# Side-chain swaps in a minibinder for a deazaflavin-dependent oxidoreductase

The target is a nitroreductase family deazaflavin-dependent oxidoreductase from a Thermoleophilaceae bacterium, possibly one domain of the full protein: MEGPLPEVDPASFSSPFVQRMTKVAMSKPGTWFYMNVGARIDPFLMRVSRGRVDSGLGLMPVCVLTVKGAKSGIERRIQLVYFTDDGDPILMASSFGRPKHPAWYHNVKAASSVSLEAGGRSGRYRAVETEGAERERLYELAKQIYAGYGIYEQRASAVGRTVPVLRMK

The starting design is a 75-residue minibinder: MTDEETEKEFKKLFPAMAEELKSLPLDKSDREILRIFVEIFLKEEKNGNEGFIYFDVGFDAFMAYLKEKKKKEKQ

Predicted starting complex, target first:
Amino acid sequence: MEGPLPEVDPASFSSPFVQRMTKVAMSKPGTWFYMNVGARIDPFLMRVSRGRVDSGLGLMPVCVLTVKGAKSGIERRIQLVYFTDDGDPILMASSFGRPKHPAWYHNVKAASSVSLEAGGRSGRYRAVETEGAERERLYELAKQIYAGYGIYEQRASAVGRTVPVLRMK
Amino acid sequence: MTDEETEKEFKKLFPAMAEELKSLPLDKSDREILRIFVEIFLKEEKNGNEGFIYFDVGFDAFMAYLKEKKKKEKQ
Repeated sequence: MEGPLPEVDPASFSSPFVQRMTKVAMSKPGTWFYMNVGARIDPFLMRVSRGRVDSGLGLMPVCVLTVKGAKSGIERRIQLVYFTDDGDPILMASSFGRPKHPAWYHNVKAASSVSLEAGGRSGRYRAVETEGAERERLYELAKQIYAGYGIYEQRASAVGRTVPVLRMK
Repeated sequence: MTDEETEKEFKKLFPAMAEELKSLPLDKSDREILRIFVEIFLKEEKNGNEGFIYFDVGFDAFMAYLKEKKKKEKQ
């Protein structure tokens, strides 16, 4: 169904229920499930479930980005955390805080538009990279959804990389 | 891939996490999880897919699990 992605307020993810469900996902059986199953079926399950299913728990607001690889021409589906700000989806190119930006970031920047899907909705968007105080404000909101973004930020900073934050219009 | 190859690739890809791992207790099944992570990551990176959020969160959970395991071990 075409339409804007569901609005996601980062503040809704500080609830005790969400925190408790995240703890369950951090068990050893959960990590085996996430790595072995999640890499293969999460993008497919996201399309079918309208963005609700994520490793069986539904604890994070995720979308599926569809973009063609700039070099390969092959269509890619990447599952990403998102939230909305003034109705626009916000994406973080964190990549574990690795020394280099993820390939999807470069592909999105090269494309005139890309597809985002969540909550049974899909739309086409153009990426605008945020800077300065706007970027900092949005990244702090991302940390409310997943504290891991703080870890990624520290790792990236240690190797001279600033995690890009994209506003999708 | 061998344990040595896995460790070498992991250190190249994730230098900060590789440093964190040096002090954590990895048994045989933990090393299997690390190998699976590196193999999937390399395969997906070649295809321009740099992980999926729950694949990534799964590995963050694994690192947290190892830290809890270390607390239970006095060494």

The site takes in a helical stretch of the target around Lys28 and Met35, a strand carrying Arg76 and Gln79, a loop containing Phe96 and Arg98, and a helix bearing Tyr152 and Arg155. The binder meets it mainly with its second, third and fourth helices and the loop between the latter two.

Every structure here, and every gain, loss or tie, is a computed estimate rather than a measurement. Each mutant is made from the best design so far, the incumbent, and compared with it.

1. What does E45Y do in the binder's third helix? The modelled interaction gets weaker. In the starting design, Glu45 forms a salt bridge with the target's Arg98. Tyrosine is bulkier and uncharged, so losing that pairing is a plausible cause. The mutant cannot be placed reliably on the target, however, which leaves its contacts unknown. Glutamate stays.

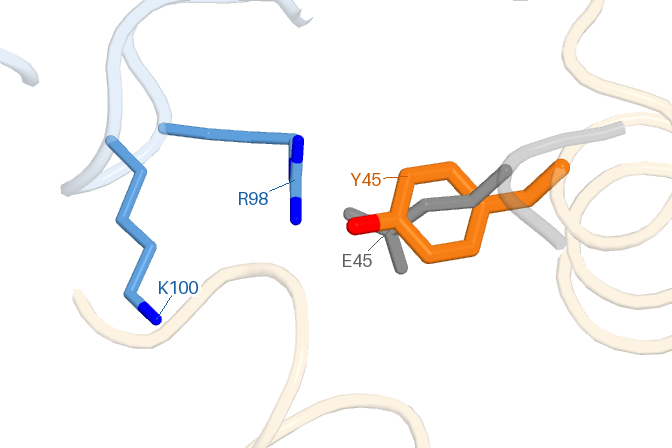
The E45Y swap near Arg98 and Lys100, with the old side chain in gray, the new one in orange and the target's residues in blue. In every panel, a dashed line is a polar contact in that particular model; the text follows the consensus of the predictions, so the two can differ.

2. How does the second helix respond to M17E? This swap weakens the modelled interaction. The binder's Met17 lies against the target's Phe96 and Arg155. A glutamate could in principle pair with the arginine, but it would also put a charge beside an aromatic ring, where methionine offers a flexible, greasy surface. With no dependable structure for the mutant, that explanation is only an inference. The starting design remains the incumbent.

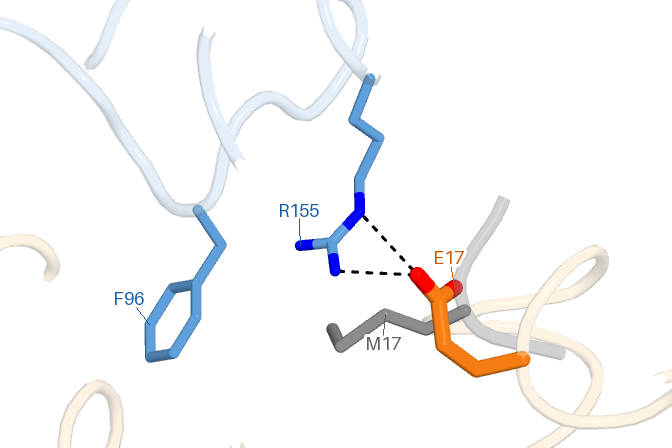
M17E shown with the target's Phe96 and Arg155.

3. What happens with N49D, in the loop after the third helix? The modelled interaction becomes much stronger. The binder's Asn49 only grazes the target's Arg77, whereas Asp49 nestles against the target's Ala103 and Trp104 and hydrogen bonds to their backbone. These residues begin a helix, where exposed backbone NH groups often welcome a carboxylate. Nearby, the binder's Glu50 gives up its hold on Ala103, and its Ile53 gains a backbone hydrogen bond to the target's Gln79. The loop appears to settle differently, so the benefit need not come from the aspartate's own bonds. N49D is carried forward.

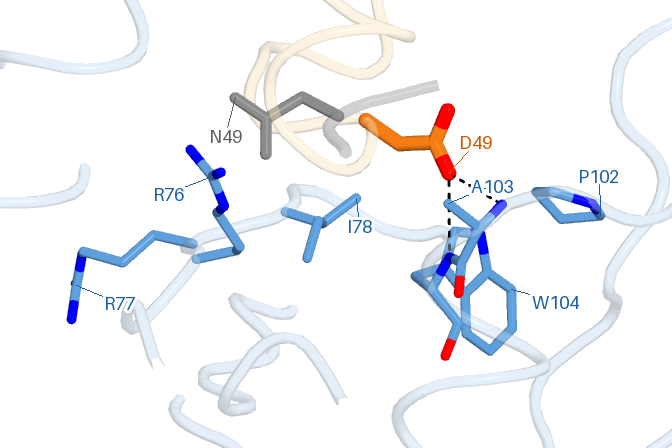
N49D among the target's Arg76, Arg77, Ile78, Pro102, Ala103 and Trp104.

4. What comes of A61W in the fourth helix? The result is a weaker modelled interaction. The binder's Ala61 rests against the target's Met26, while tryptophan reaches instead to the target's Thr22, Ala25, Tyr34 and Leu59. Elsewhere, the binder's Ile53 loses its backbone bond to the target's Gln79, and its Tyr54 parts from the target's Asp54. The big ring may gain its new neighbours at the cost of nudging the helix out of place. Alanine is retained.

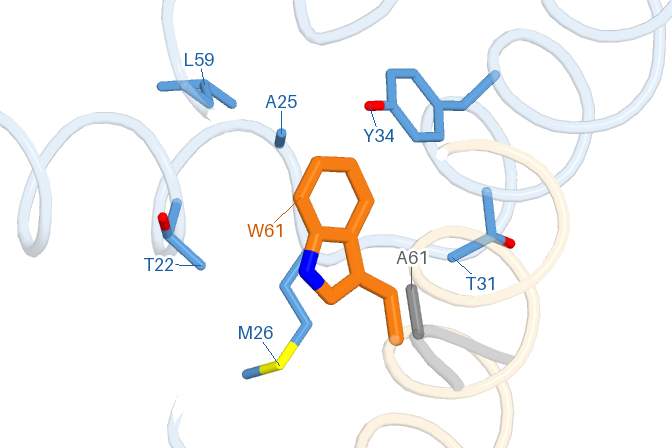
A61W with the target's Thr22, Ala25, Met26, Thr31, Tyr34 and Leu59.

5. And A16V, in the second helix? Here the modelled interaction gets stronger. The binder's residue 16 touches the target's Arg155 both before and after the swap, and valine may cover more of the arginine's hydrocarbon stem. The binder's Lys67 also no longer sits close to Arg155, which could relieve repulsion between like charges. The contacts do not say which effect matters more. The incumbent is now A16V/N49D.

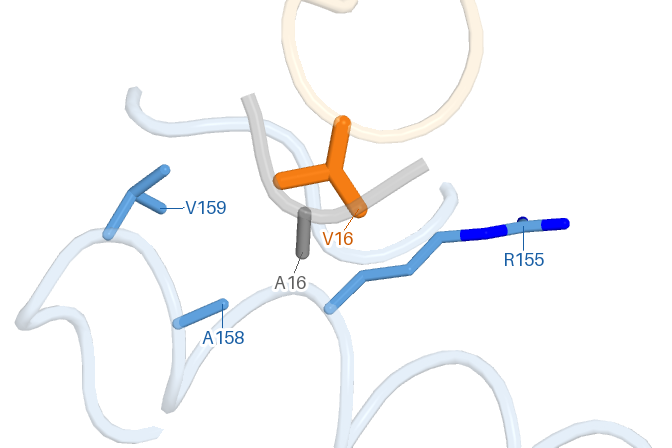
A16V beside the target's Arg155, Ala158 and Val159.

6. What does M17L do next door? It makes the modelled interaction much weaker. Leucine keeps methionine's contact with the target's Arg155 but loses the one with Phe96. The binder's Phe41 also comes away from Phe96, and its Ile53 from the target's Gln79. Together with M17E, this suggests that the position needs methionine's long, unbranched shape as well as its nonpolar character. Met17 stays.

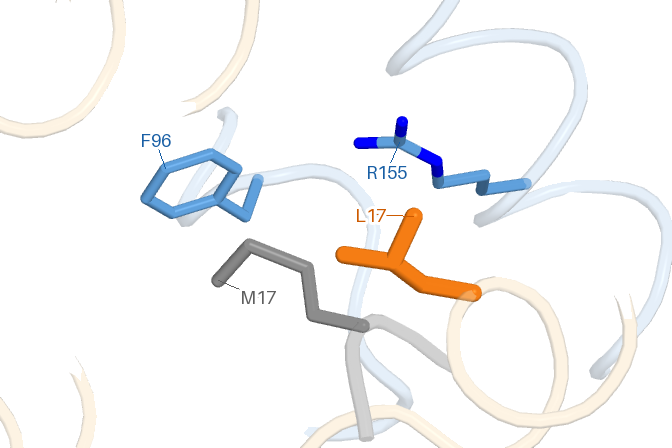
M17L alongside the target's Phe96 and Arg155.

7. How does E45W fare in the third helix? The modelled interaction weakens sharply. Like tyrosine, tryptophan cannot reproduce the salt bridge between the binder's Glu45 and the target's Arg98, and again no trustworthy arrangement of the complex emerges. Both results fit a need for an acid here, though neither separates lost charge from added bulk. The incumbent is unchanged.

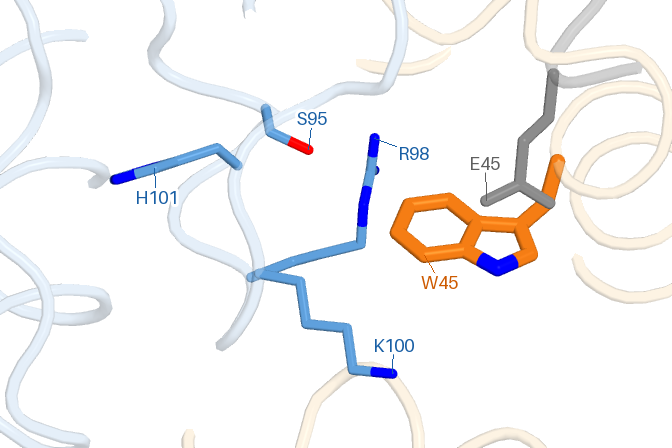
E45W near the target's Ser95, Arg98, Lys100 and His101.

8. What if D49N restores the original loop residue, with Val16 now present? The modelled interaction stays about the same. Asparagine gives up the aspartate's hydrogen bonds to the backbone of the target's Ala103 and Trp104, and only brushes the target's Arg76 and Ile78. Meanwhile, the binder's Glu50 bonds to Ala103 again and forms a salt bridge with the target's Arg98, which may compensate. The contacts do not fully explain why the forward swap matters so much and its reversal so little, but the aspartate's advantage seems to depend on context. Asp49 is kept.

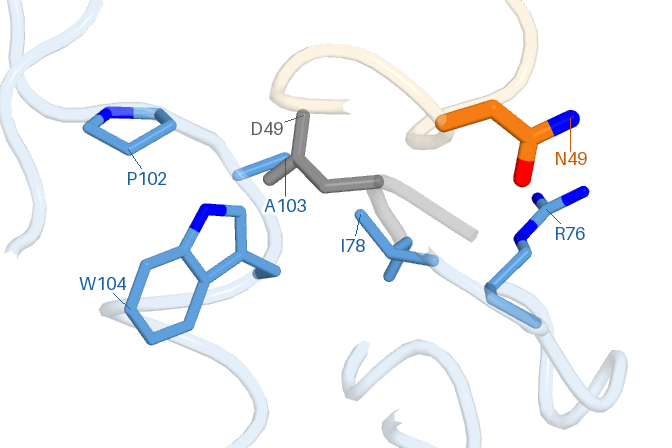
D49N with the target's Arg76, Ile78, Pro102, Ala103 and Trp104.

9. What is the effect of I36L in the third helix? There is no appreciable change in the modelled interaction. The binder's Ile36 makes only glancing contact with the target's Ala39, while leucine leans on the target's Met35. That contact and a few gained elsewhere bring no clear benefit, suggesting that either hydrophobic shape serves here. The incumbent keeps isoleucine.

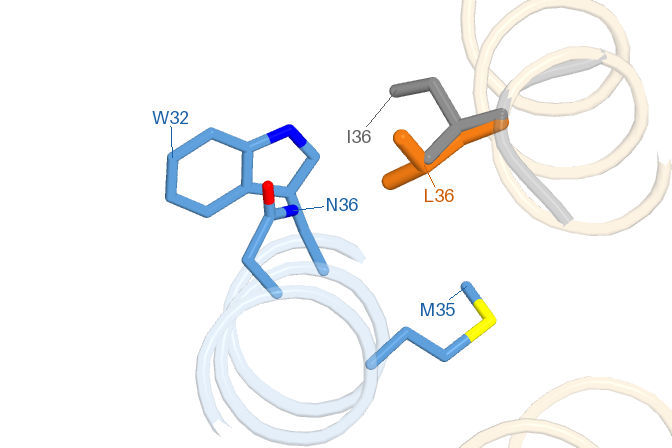
I36L near the target's Trp32, Met35 and Asn36, with the old binder laid onto the new pose.

10. What about L13Q, in the first helix? The modelled interaction holds roughly steady. In the incumbent, Leu13 hardly reaches the target's Arg98 and Pro99, whereas glutamine hydrogen bonds to Arg98. At the target's Phe96, the binder's Phe55 gains contact as its Phe41 loses it. A hydrogen bond at the edge of an interface competes with water, which may be why this one adds little. The swap is not adopted.

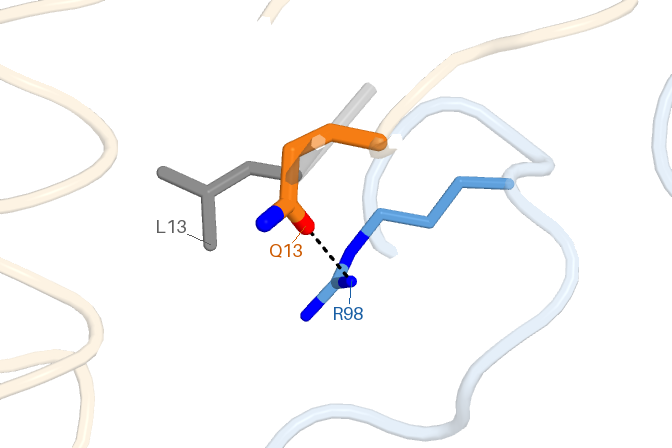
L13Q next to the target's Arg98.

11. How does the binder's loop take G51P? The modelled interaction comes out weaker. Gly51 skims the target's strand from Arg77 to Gln79, while proline finds no lasting partner. The binder's Ile53 also loses its backbone bond and its packing with the target's Gln79. Glycine permits backbone angles that proline's ring forbids, so the loop may no longer be able to follow the strand. Glycine stays.

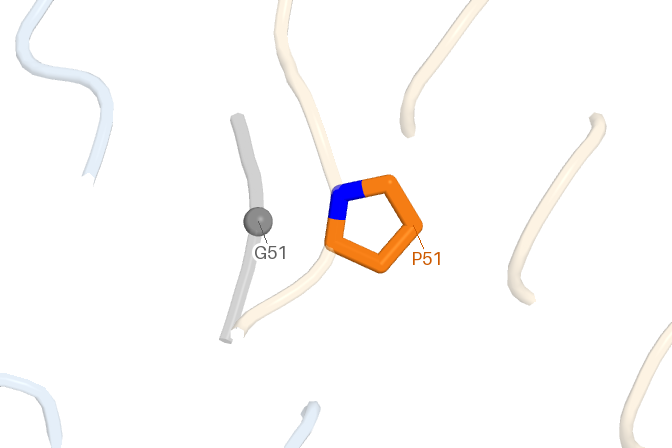
G51P with the old binder laid onto the new pose, and no target residue close enough to be drawn.

12. What follows from F37V in the third helix? A much weaker modelled interaction results. The binder's Phe37 sits against the target's Phe96, while the shorter valine contacts only the target's Met35. The likely cost is the loss of ring-to-ring packing, and a new salt bridge between the binder's Asp49 and the target's Arg76 does not make up the difference. Phe37 is retained.

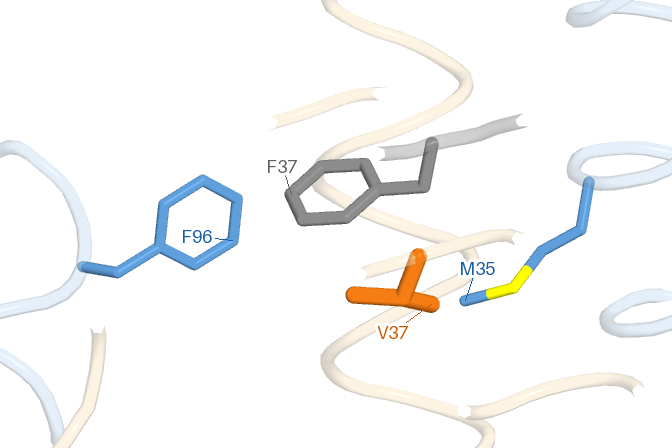
F37V with the target's Met35 and Phe96.

13. Where does F52N, in the binder's loop, lead? The modelled interaction strengthens. Phe52 lies against the target's Met46, Val53 and Gln79, whereas asparagine touches the target's Ala39 and hydrogen bonds to Gln79. The binder's Asp49 also pairs with the target's Arg76, and its Glu50 bonds to the target's Ser95, although its Ile53 loses the backbone bond to Gln79 in this comparison. A small polar residue may let the whole loop find better partners. A16V/N49D/F52N becomes the incumbent.

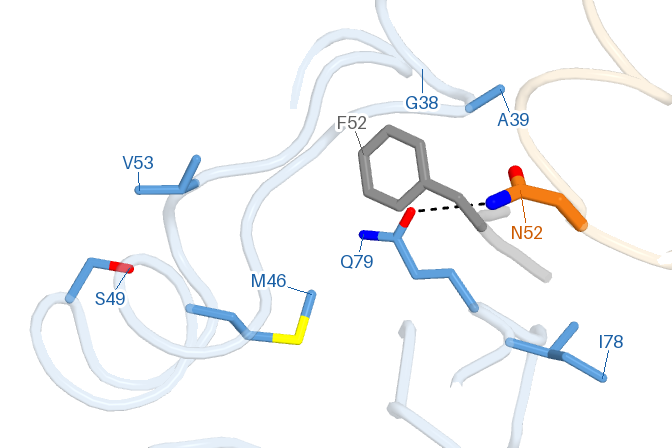
F52N among target residues including Ala39, Met46, Val53 and Gln79.

14. What does L13E do in the first helix? It leaves the modelled interaction essentially level. Glutamate turns leucine's faint contact with the target's Arg98 into a salt bridge, and the binder's Glu50 pairs with that arginine too. However, the binder's Ile33, Phe41 and Phe55 lose contact with the target's Lys28, Phe96 and Met35, respectively. The gains and losses may cancel, and as with glutamine, a polar link from this position brings no net advantage. Leu13 stays.

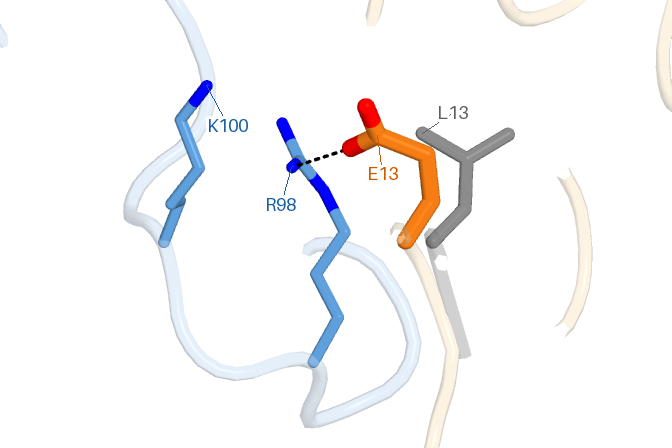
L13E near the target's Arg98 and Lys100.

15. How does N47W play out at the end of the third helix? The modelled interaction is far weaker. The binder's Asn47 is linked to the target's Arg76 by a backbone hydrogen bond. Tryptophan could in principle keep such a bond, so its bulk may be the problem, but the mutant's placement is too uncertain to tell. Asparagine is kept.

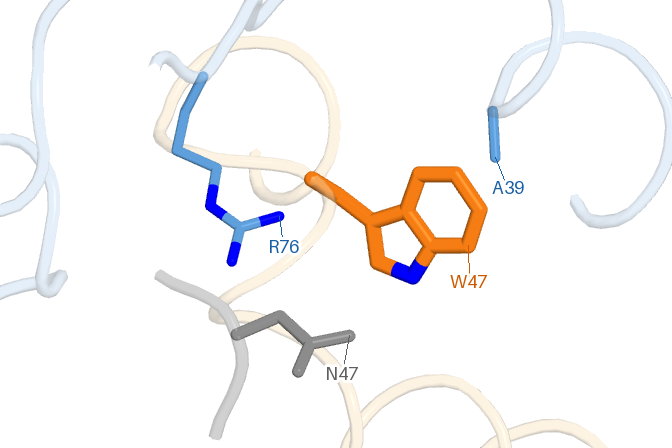
N47W near the target's Ala39 and Arg76, with the mutant laid onto the earlier design's pose.

The best design overall is A16V/N49D/F52N, whose modelled interaction is much stronger than the starting design's and whose interface is predicted with confidence: MTDEETEKEFKKLFPVMAEELKSLPLDKSDREILRIFVEIFLKEEKNGDEGNIYFDVGFDAFMAYLKEKKKKEKQ

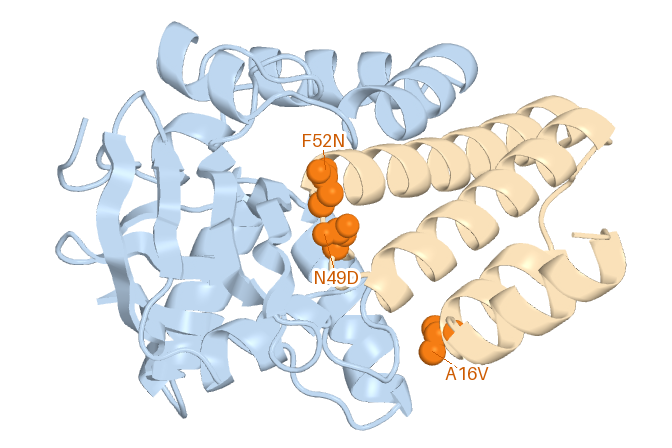
The whole final complex, with the target in pale blue, the binder in pale orange and the side chains that differ from the start as orange spheres.

So what does this target want? The predictions favor a nonpolar cluster around its Phe96, with the binder's long, flexible Met17 and aromatic Phe37 as the members tested directly. The binder's Phe14, Phe41, Phe55 and Phe59 also meet that ring, and Val16 is preferred to alanine beside the target's Arg155.

Around the cluster, the predictions favor keeping the binder's Glu45 opposite the target's Arg98. The final model also pairs the binder's Glu20 with the target's Arg155, its Asp30 with the target's Lys28, and its Asp60 with the target's Tyr146 and Tyr152, though no swap tests these links.

Along the target's strand, the preference is for compact residues: the binder's Asn47 near Arg76, a flexible Gly51, and Asn52 bonding to Gln79. The binder's Asp49 ends up paired with Arg76, but its advantage over asparagine depends on the surrounding design. Binder positions 13 and 36 tolerate the alternatives tried.

The changes to avoid, by these predictions, are large aromatics at binder positions 45, 47 and 61, proline at 51, leucine or glutamate at 17, and a small side chain in place of the ring at 37.